Biochemist: An exposed tyrosine on a β-strand marks this site on the C2 DOCK-type domain of mouse Dedicator of cytokinesis protein 1. The binder is a nanobody, numbered sequentially rather than by an antibody scheme.

The target is: RNDIYVTLVQGDFDKGSKTTAKNVEVTVSVYDEDGKRLEHVIFPGAGDEAISEYKSVIYYQVKQPRWFETLKVAIPIEDVNRSHLRFTFRHRSSQDSKDKSEKIFALAFVKLMRYDGTTLRDGEHDLIVYKAEAKKLEDAATYLSLPSTKGELEEKGHSATGKGMQSLGSCTISKDSFQISTLVC

The starting binder is: EVQLVESGGGLVQPGGSLRLSCAASGFDFLMYYMSWVRQAPGKGLEWVATIGLNPSYKDYVDSVKGRFTISRDNAKKSLYLQMNSLRAEDTAVYYCARVKGGHHSFDYRGQGTLVTVSS

Structure prediction before any mutation:
């Protein structure tokens, strides 16, 4: 069993689709390569029971949340090489109505193990934020073929910013930013 | 029970250096970003610095940038503040704090360690 400490550091959603919504909530889950959610692998606090998805604190009227929330993710060693973190983003209209009415506006992901057998490096990762304009992006088969970090884009000789980024595949890269930190134990 | 115990304070001349330590226990140290906060005589709490789990994230109040360095040792569950080029205005009780509820917020702090910068 590998324990992976994942911190939701911060985001900036003021640069993408901009005018109306604040109150950003990120939902964190672990999925396998077949798009199946791994159940009971997220520990949101010391002594808490494992959960299958975690929803962040929502900062009212804030487009640039600074969460600084850490989760422990515990996955059997045999599953790590086929698993990824999945992040979906919603604008929430009120703290009182956290129900399912608001749709996701963006998605980010990162694989826990690279194809070459190395784990995701410890430290901070600037994840690519994809616009969730079509339902097909929510399907793992669709997004797992795409780069997940801005560093991956730069290694392939593409700019991690600007309109050139939007030409990767059929998916639209948002100008929004999202940063996590990981530490593998 | 959450415990944070600071040490390393003392009297030092302007321009001098001190290294503060904080021993953490009673919680999973890796679940938390950590901060130093300070309280000068007769004043409120001031945030000084914050460090992430894998210490590439470090942030400081402007008045200490270039002089103070925050660090942590996860194996020893310890937090540190290296303070160089100390000034009279750095005189304060320094507290180790566990980040909760945002970047400059915390839910627990220790008893503090006194740093006095005086000729």
């Amino acid at each position: 069993r590998n324990d992976i400490y994942v911190t939701l550091v911060q985001g900036d959603f003021d640069k993408g689709s901009k005018t109306t919504a604040k109150n950003v909530e990120v939902t964190v889950s672990v999925y396998d390569e077949d798009g199946k959610r791994l159940e009971h692998v997220i520990f949101p606090g010391a002594g808490d029971e494992a959960i299958s998805e975690y929803k962040s604190v929502i900062y009212y009227q804030v487009k640039q949340p600074r969460w600084f929330e850490t989760l422990k993710v515990a996955i059997p060693i045999e599953d790590v090489n086929r698993s990824h973190l999945r992040f979906t983003f919603r604008h929430r209209s009120s703290q009182d109505s956290k129900d399912k009415s608001e749709k996701i506006f963006a998605l980010a992901f990162v694989k826990l193990m690279r194809y070459d057998g190395t784990t995701l490096r410890d430290g901070e990762h600037d994840l690519i934020v994809y616009k969730a304009e079509a339902k097909k992006l929510e399907d793992a088969a669709t997004y797992l073929s795409l780069p997940s970090t801005k560093g991956e884009l730069e290694e392939k000789g593409h700019s991690a910013t600007g309109k050139g980024m939007q030409s990767l595949g059929s998916c639209t890269i948002s100008k929004d930013s999202f940063q996590i930190s990981t530490l593998v134990c | 029970e959450v415990q944070l115990v600071e040490s390393g304070g003392g009297l030092v001349q302007p321009g001098g250096s001190l290294r503060l330590s904080c021993a953490a226990s009673g919680f999973d140290f890796l679940m938390y970003y950590m901060s130093w906060v300070r309280q000068a005589p007769g004043k409120g709490l001031e945030w000084v610095a914050t460090i992430g789990l894998n210490p590439s994230y470090k942030d400081y109040v402007d008045s200490v940038k270039g002089r103070f360095t925050i660090s942590r040792d996860n194996a020893k569950k310890s937090l540190y503040l290296q303070m160089n080029s100390l000034r009279a205005e750095d005189t304060a009780v320094y507290y180790c704090a566990r980040v909760k509820g945002g970047h400059h917020s915390f839910d627990y702090r220790g008893q503090g360690t006194l740093v006095t910068v005086s000729s």

How do they meet?

Structural biologist: Nothing here is measured; structures and outcomes alike are computed predictions. In the binder's CDR1 loop, Asp28, Leu30 and Met31 surround that tyrosine, target Tyr5. Binder Tyr33, Tyr57 and His103 gather around target Phe68, while binder Asn54 touches target Asp122 and Leu183. Each mutant is compared with the template, meaning the best design so far.

Biochemist: Is binding gained or reduced with p.Leu30Ile plus p.Tyr57Ile?

Structural biologist: Neither; predicted binding is about the same, so the template stays. In CDR1, Ile30 touches target Tyr5 and Leu183, as leucine does. In CDR2, Ile57 keeps target Glu124 but loses Phe68. Binder Asp28 lets go of target Tyr5 as binder Leu53 settles against it, so gains and losses may cancel.

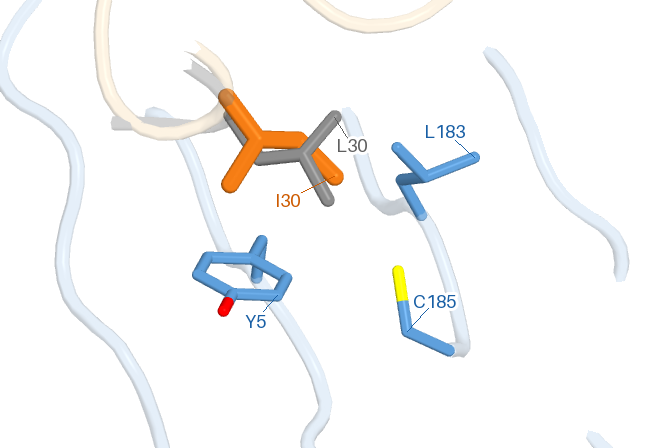
The p.Leu30Ile edit, with the old side chain gray, the new one orange, and target Tyr5, Leu183 and Cys185 blue. These views use one predicted model apiece and draw its polar contacts as dashes; the text counts only contacts that most of the models share.

Biochemist: Would you expect p.Asn54His to loosen the binder's hold?

Structural biologist: No, the predicted hold is much tighter, and this mutant becomes the template. The CDR2 residue stays against target Asp122 and trades Leu183 for Gly123. The broader ring may cover that target loop better than a small amide can.

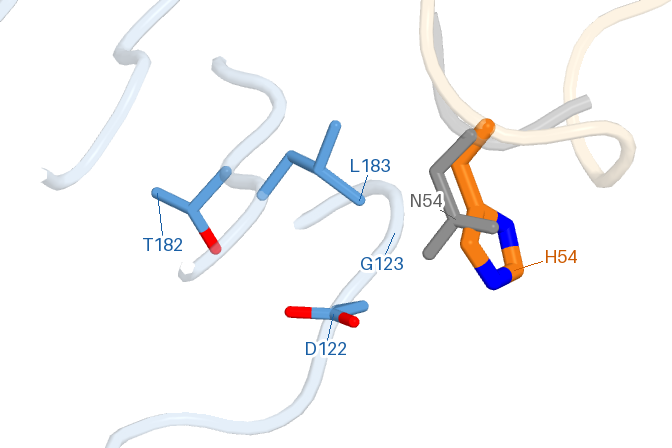
The p.Asn54His edit beside target Asp122, Gly123 and Leu183.

Biochemist: How does p.Leu30Met with p.Leu53Tyr alter the interaction?

Structural biologist: The modelled interaction is greatly diminished, and the binder cannot be placed reliably. In the template, Leu30 rests on target Tyr5 and Leu183, while CDR2's Leu53 grazes those residues, Thr7 and Thr70. A tyrosine might crowd that space, but neither edit can be blamed alone.

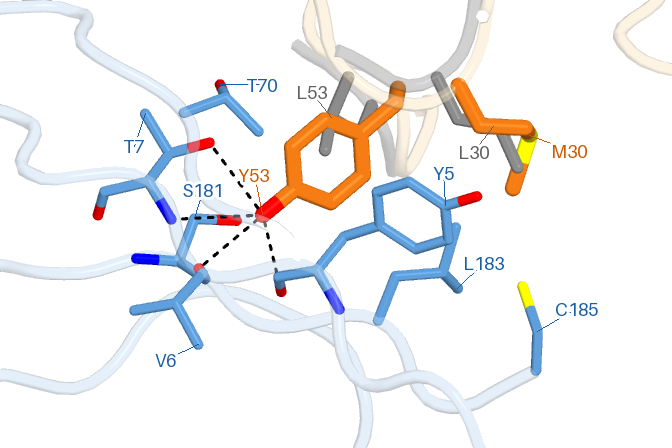
The p.Leu53Tyr and p.Leu30Met edits near target Tyr5, Thr7, Thr70 and Leu183.

Biochemist: What's the likely effect of p.Leu53Glu?

Structural biologist: A large predicted loss in binding. Glu53 hydrogen-bonds to target Thr7 and Thr70, which leucine only brushes, but the binder's CDR3 loses hydrogen bonds to target Tyr59 and Arg66. Taking a charged group out of water probably costs more than the new bonds repay.

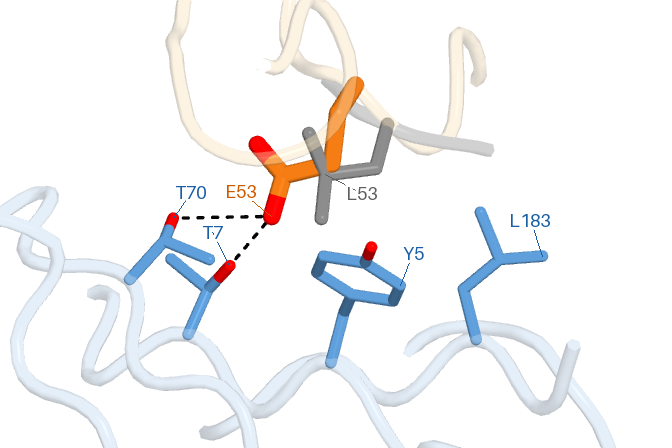
The p.Leu53Glu edit among target Tyr5, Thr7, Thr70 and Leu183.

Biochemist: Would p.Met31Phe with p.His54Leu hurt the grip?

Structural biologist: No, it is predicted to improve it, and both edits join the template. Phe31 keeps methionine's contacts with target Tyr5, Thr70, Leu71 and Lys72 and extends to Gly45 and Ala46, though a backbone hydrogen bond to Thr70 goes. Leu54 keeps target Asp122 and exchanges Gly123 for Leu183. Better nonpolar coverage is a plausible reason, but the credit cannot be divided.

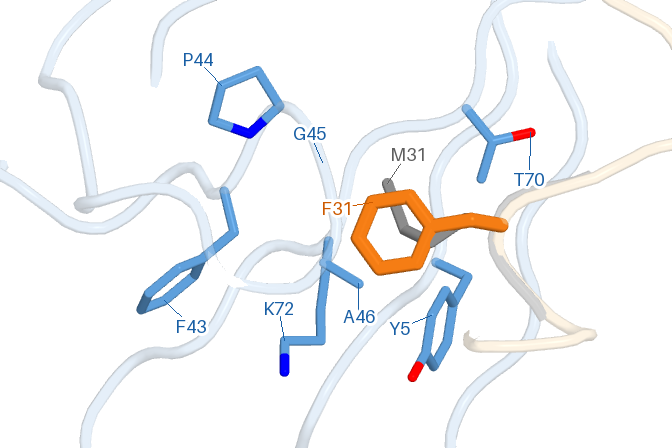
The p.Met31Phe edit with target Tyr5, Gly45, Ala46, Thr70 and Lys72.

Biochemist: Is binding gained or reduced with p.Asp28Trp?

Structural biologist: Sharply reduced, in the prediction. Binder Asp28 lies against target Tyr5 and hydrogen-bonds to it, whereas the mutant yields no trustworthy complex. The double ring may be too bulky here.

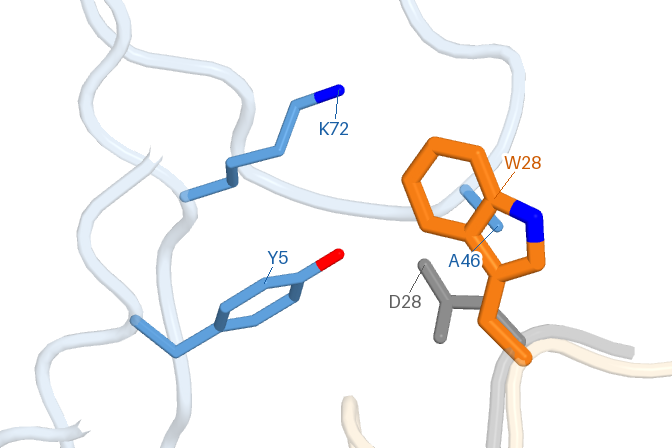
The p.Asp28Trp edit near target Tyr5, Ala46 and Lys72.

Biochemist: Would you expect p.Phe31Trp to loosen the hold?

Structural biologist: Yes, the computed hold loosens greatly, leaving no dependable arrangement to inspect. Binder Phe31 fits between target Tyr5, the Gly45–Ala46 loop and the Thr70–Lys72 strand. I infer that this niche cannot take tryptophan's shape, aromatic though it is.

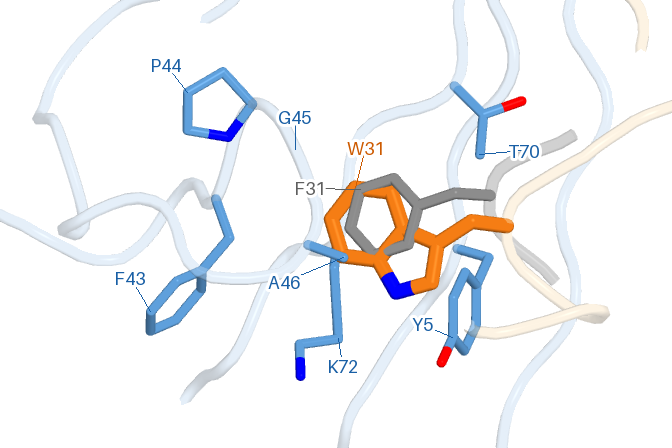
The p.Phe31Trp edit among target Tyr5, Gly45, Ala46 and Thr70.

Biochemist: Tell me how p.Phe31Thr alters the interaction.

Structural biologist: The predicted interaction is much diminished, and the binder's placement becomes uncertain. Threonine is short and polar, so it probably cannot span from target Tyr5 to Gly45 and Leu71 as phenylalanine does.

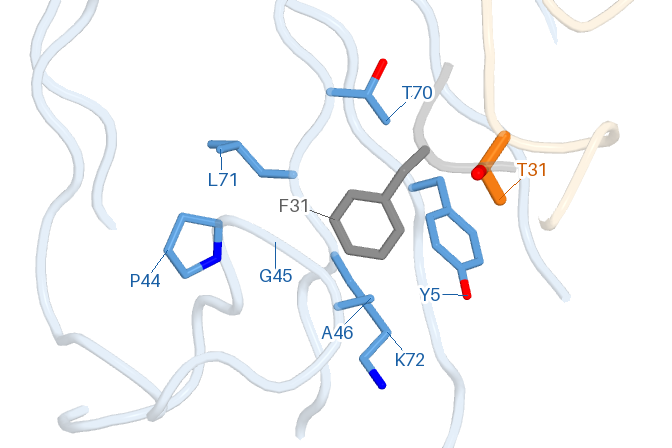
The p.Phe31Thr edit with target Tyr5, Gly45, Thr70 and Leu71.

Biochemist: What's the likely effect of p.Tyr33Ile together with p.His103Glu?

Structural biologist: A large loss in binding is expected. CDR1's Ile33 still touches target Thr7 and Phe68, and CDR3's Glu103 replaces histidine's side-chain hydrogen bond to target Arg66 with a salt bridge. Elsewhere, binder Leu53, Ser56 and Val99 lose their links to target Leu183, Glu124 and Phe68, respectively. Those losses may outweigh the charge pair, and either edit could be responsible.

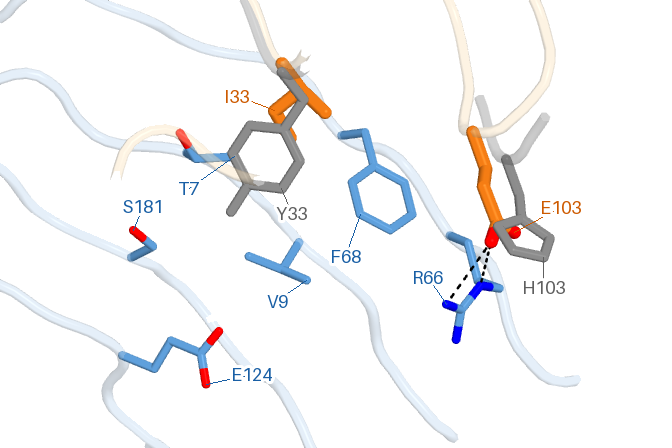
The p.His103Glu and p.Tyr33Ile edits near target Thr7, Arg66 and Phe68.

Biochemist: Would p.Leu54Asn hurt the grip?

Structural biologist: Yes, modelled binding weakens greatly. The restored asparagine touches target Leu183 but loses Asp122, which binder Pro55 takes up. Binder Leu53 also leaves target Leu183, and binder Ser56 loses its hydrogen bond to target Glu124. Since histidine also outperforms asparagine, this spot seems to want more contact surface than a small polar amide offers.

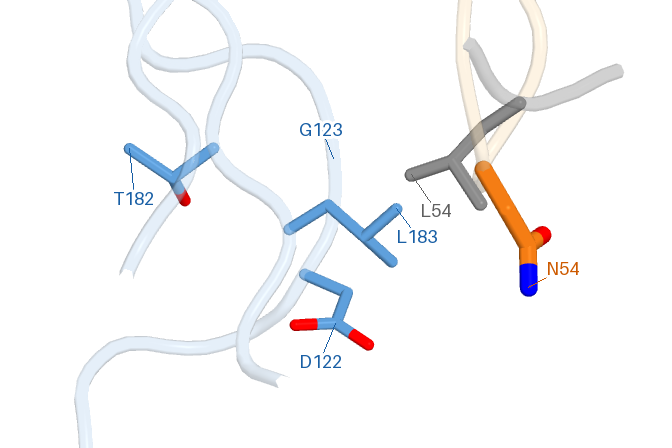
The p.Leu54Asn edit beside target Asp122, Gly123 and Leu183.

Biochemist: Is binding gained or reduced with p.Gly102Gln?

Structural biologist: Predicted binding is heavily reduced. The new CDR3 side chain reaches target Tyr59 and Arg66, but the backbone hydrogen bonds from binder positions 101 and 102 to that tyrosine disappear. Binder Leu53 and Leu54 also slip off target Leu183. Glycine may permit a loop shape that glutamine resists.

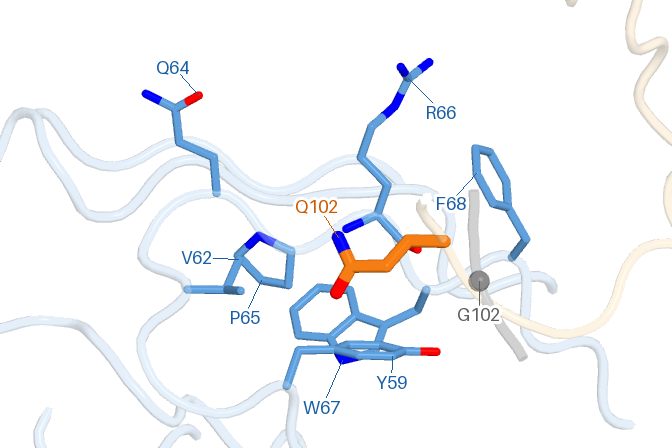
The p.Gly102Gln edit near target Tyr59, Arg66 and Trp67.

Biochemist: Would you expect p.Asp28Tyr with p.His103Thr to loosen the hold?

Structural biologist: No, the computed hold is about unchanged, and neither edit is kept. Tyr28 preserves the hydrogen bond to target Tyr5 and adds contact with Ala46, so some rings can fit there. Thr103 gives up histidine's hydrogen bonds to target Arg66 and its contact with Phe68. A gain could be masking a loss, or both edits could be neutral.

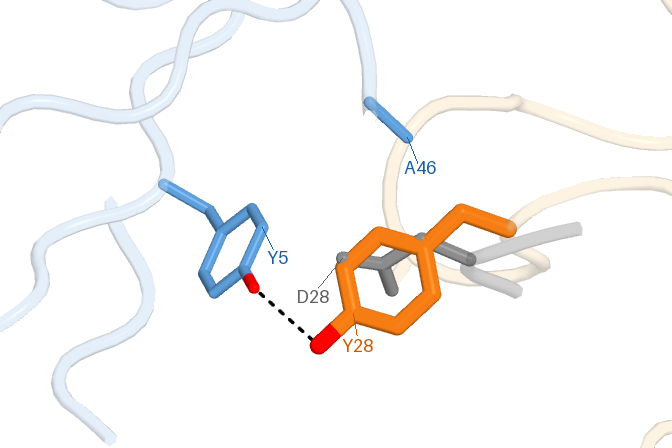
The p.Asp28Tyr edit beside target Tyr5 and Ala46.

Biochemist: How does p.Tyr57Lys alter the interaction?

Structural biologist: It is predicted to be greatly diminished, with no credible docking. In the template, Tyr57 leans on target Phe68 and hydrogen-bonds to Arg66. Lysine removes the ring and could bring a positive charge near that arginine, and either change might be costly.

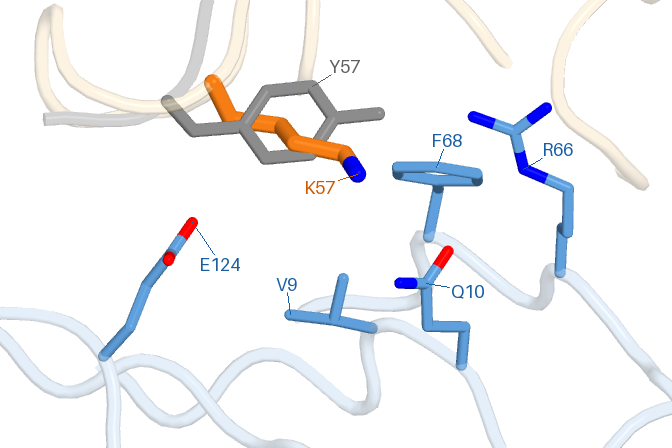
The p.Tyr57Lys edit near target Arg66, Phe68 and Glu124.

Biochemist: What's the likely effect of p.His103Pro?

Structural biologist: A predicted gain in binding, so Pro103 enters the template. It stays against target Arg66 and Phe68 while losing histidine's backbone and side-chain hydrogen bonds to Arg66. Binder Tyr57 and Gly101 lose hydrogen bonds too, so the contacts don't explain the gain. Proline may stiffen CDR3 in a useful shape.

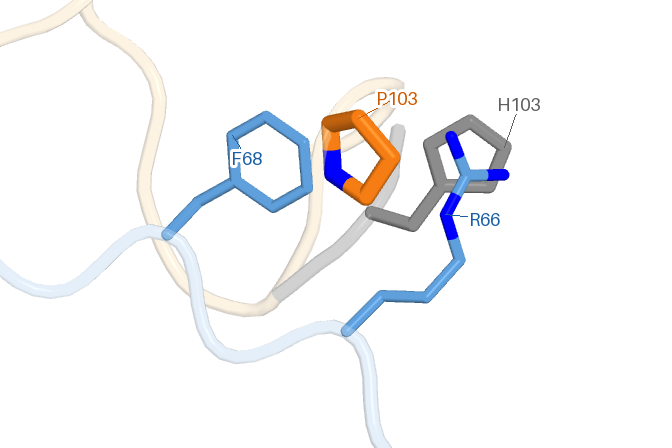
The p.His103Pro edit beside target Arg66 and Phe68.

Biochemist: Would p.Tyr57Ile with p.Pro103His hurt the grip?

Structural biologist: Yes, expected binding is far weaker. His103 touches the same target residues as proline, but Ile57 moves from target Phe68 to Glu124, and binder Tyr33 loses that phenylalanine as well. Undoing the proline probably contributes, and uncovering Phe68 may add to it, although Ile57 is tolerated in the earlier pairing with Ile30.

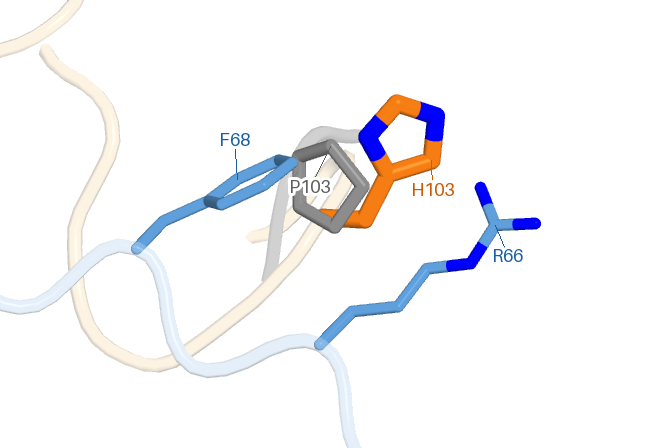
The p.Pro103His edit with target Arg66 and Phe68.

Biochemist: Is binding gained or reduced with p.Tyr57Trp?

Structural biologist: Neither; modelled binding is essentially unchanged, and the template keeps tyrosine. Trp57 retains target Phe68 and adds Glu124, while binder Leu30 loses target Leu183. Position 57 seems to have room for a larger ring without profiting from it.

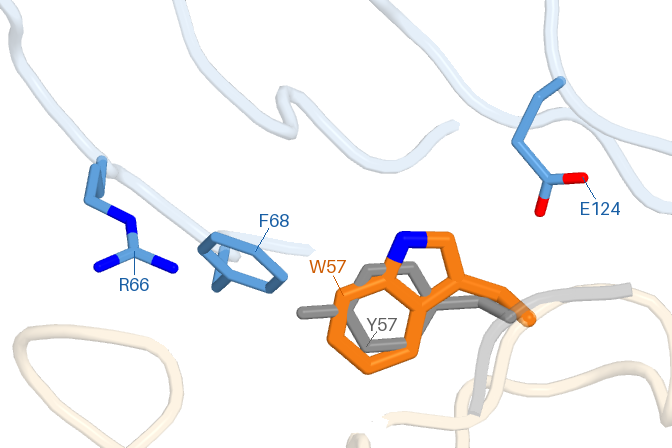
The p.Tyr57Trp edit near target Arg66, Phe68 and Glu124.

Biochemist: Would you expect p.Leu53Gln to loosen the hold?

Structural biologist: Yes, the predicted hold loosens. Gln53 exchanges leucine's nonpolar contact with target Leu183 for hydrogen bonds to Thr7 and Thr70. Glutamate bonds to the same threonines and also loses, which suggests that polarity is unwelcome here even without a charge.

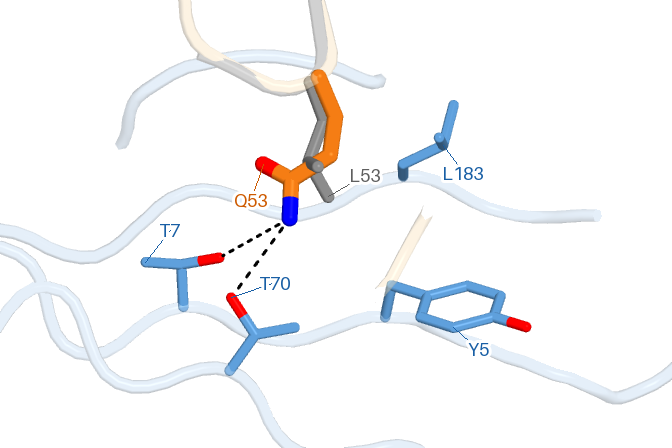
The p.Leu53Gln edit among target Tyr5, Thr7, Thr70 and Leu183.

Biochemist: Tell me how p.Phe31Ile alters the interaction.

Structural biologist: The computed interaction is severely diminished, and no reliable complex emerges. Isoleucine is hydrophobic, but its short, branched shape presumably cannot replace a flat ring between target Tyr5 and the Gly45–Ala46 loop.

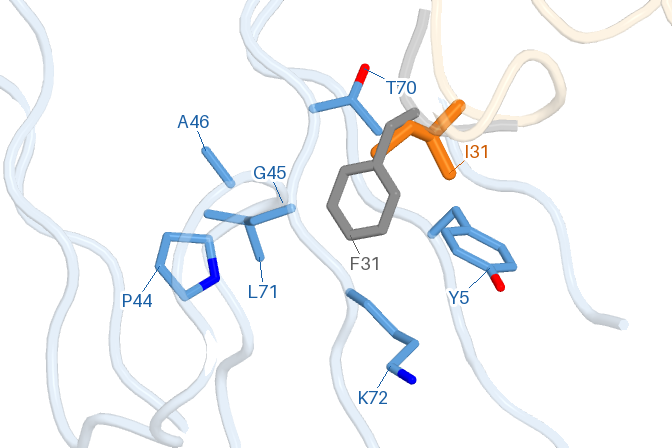
The p.Phe31Ile edit with target Tyr5, Gly45, Ala46 and Leu71.

Biochemist: What's the likely effect of p.Pro103Phe?

Structural biologist: A loss in predicted binding. Phe103 keeps target Arg66 and Phe68 and restores the backbone hydrogen bond to Arg66, which also gains a hydrogen bond from binder Tyr57 and a salt bridge from binder Asp59. These richer contacts don't account for the loss, though it fits the idea that proline helps through loop shape.

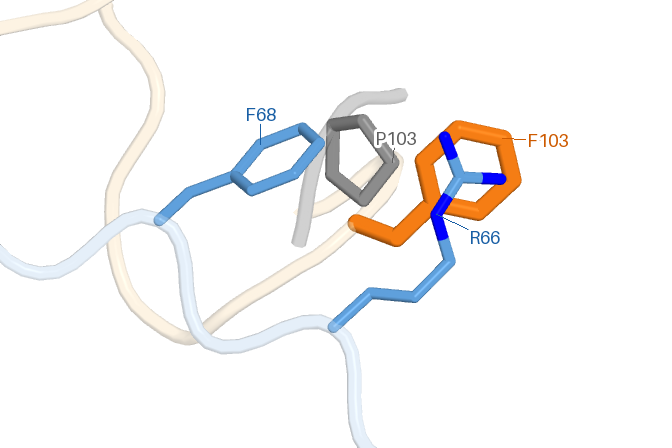
The p.Pro103Phe edit beside target Arg66 and Phe68.

Biochemist: Which design comes out best overall?

Structural biologist: The one carrying p.Met31Phe, p.Asn54Leu and p.His103Pro relative to the start. It is predicted to bind far better than the starting nanobody, with a confidently modelled interface.

Its sequence is: EVQLVESGGGLVQPGGSLRLSCAASGFDFLFYYMSWVRQAPGKGLEWVATIGLLPSYKDYVDSVKGRFTISRDNAKKSLYLQMNSLRAEDTAVYYCARVKGGPHSFDYRGQGTLVTVSS

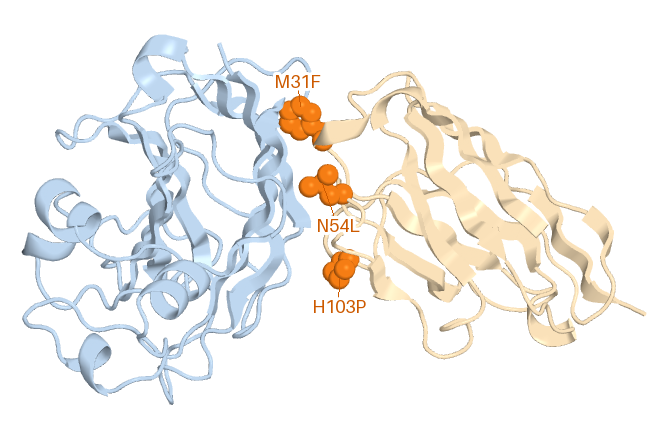
The whole final complex, with the target pale blue, the binder pale orange and the side chains that differ from the start as orange spheres.

Biochemist: So what does this target want from a binder?

Structural biologist: The predictions favor closely fitted, mostly nonpolar coverage of target Tyr5, Leu183 and Phe68. Beside Tyr5, they favor phenylalanine at binder position 31, where tryptophan, isoleucine and threonine all fare much worse. Binder position 28 appears to want a hydrogen-bond partner for that tyrosine: aspartate serves, tyrosine is tolerated in a paired edit, and tryptophan is disfavored.

Around target Leu183, they favor binder leucines at 30, 53 and 54. Histidine also serves at 54, but asparagine there is best avoided, as are glutamate and glutamine at 53.

Around target Phe68 and Arg66, the favored binder has tyrosine or tryptophan rather than lysine at 57, glycine at 102 and proline at 103. It also retains Tyr33, whose role is never isolated, and Ser56, which hydrogen-bonds to target Glu124. Added hydrogen bonds and salt bridges repeatedly accompany weaker predicted binding, so they should not be bought at the expense of side-chain fit or loop shape.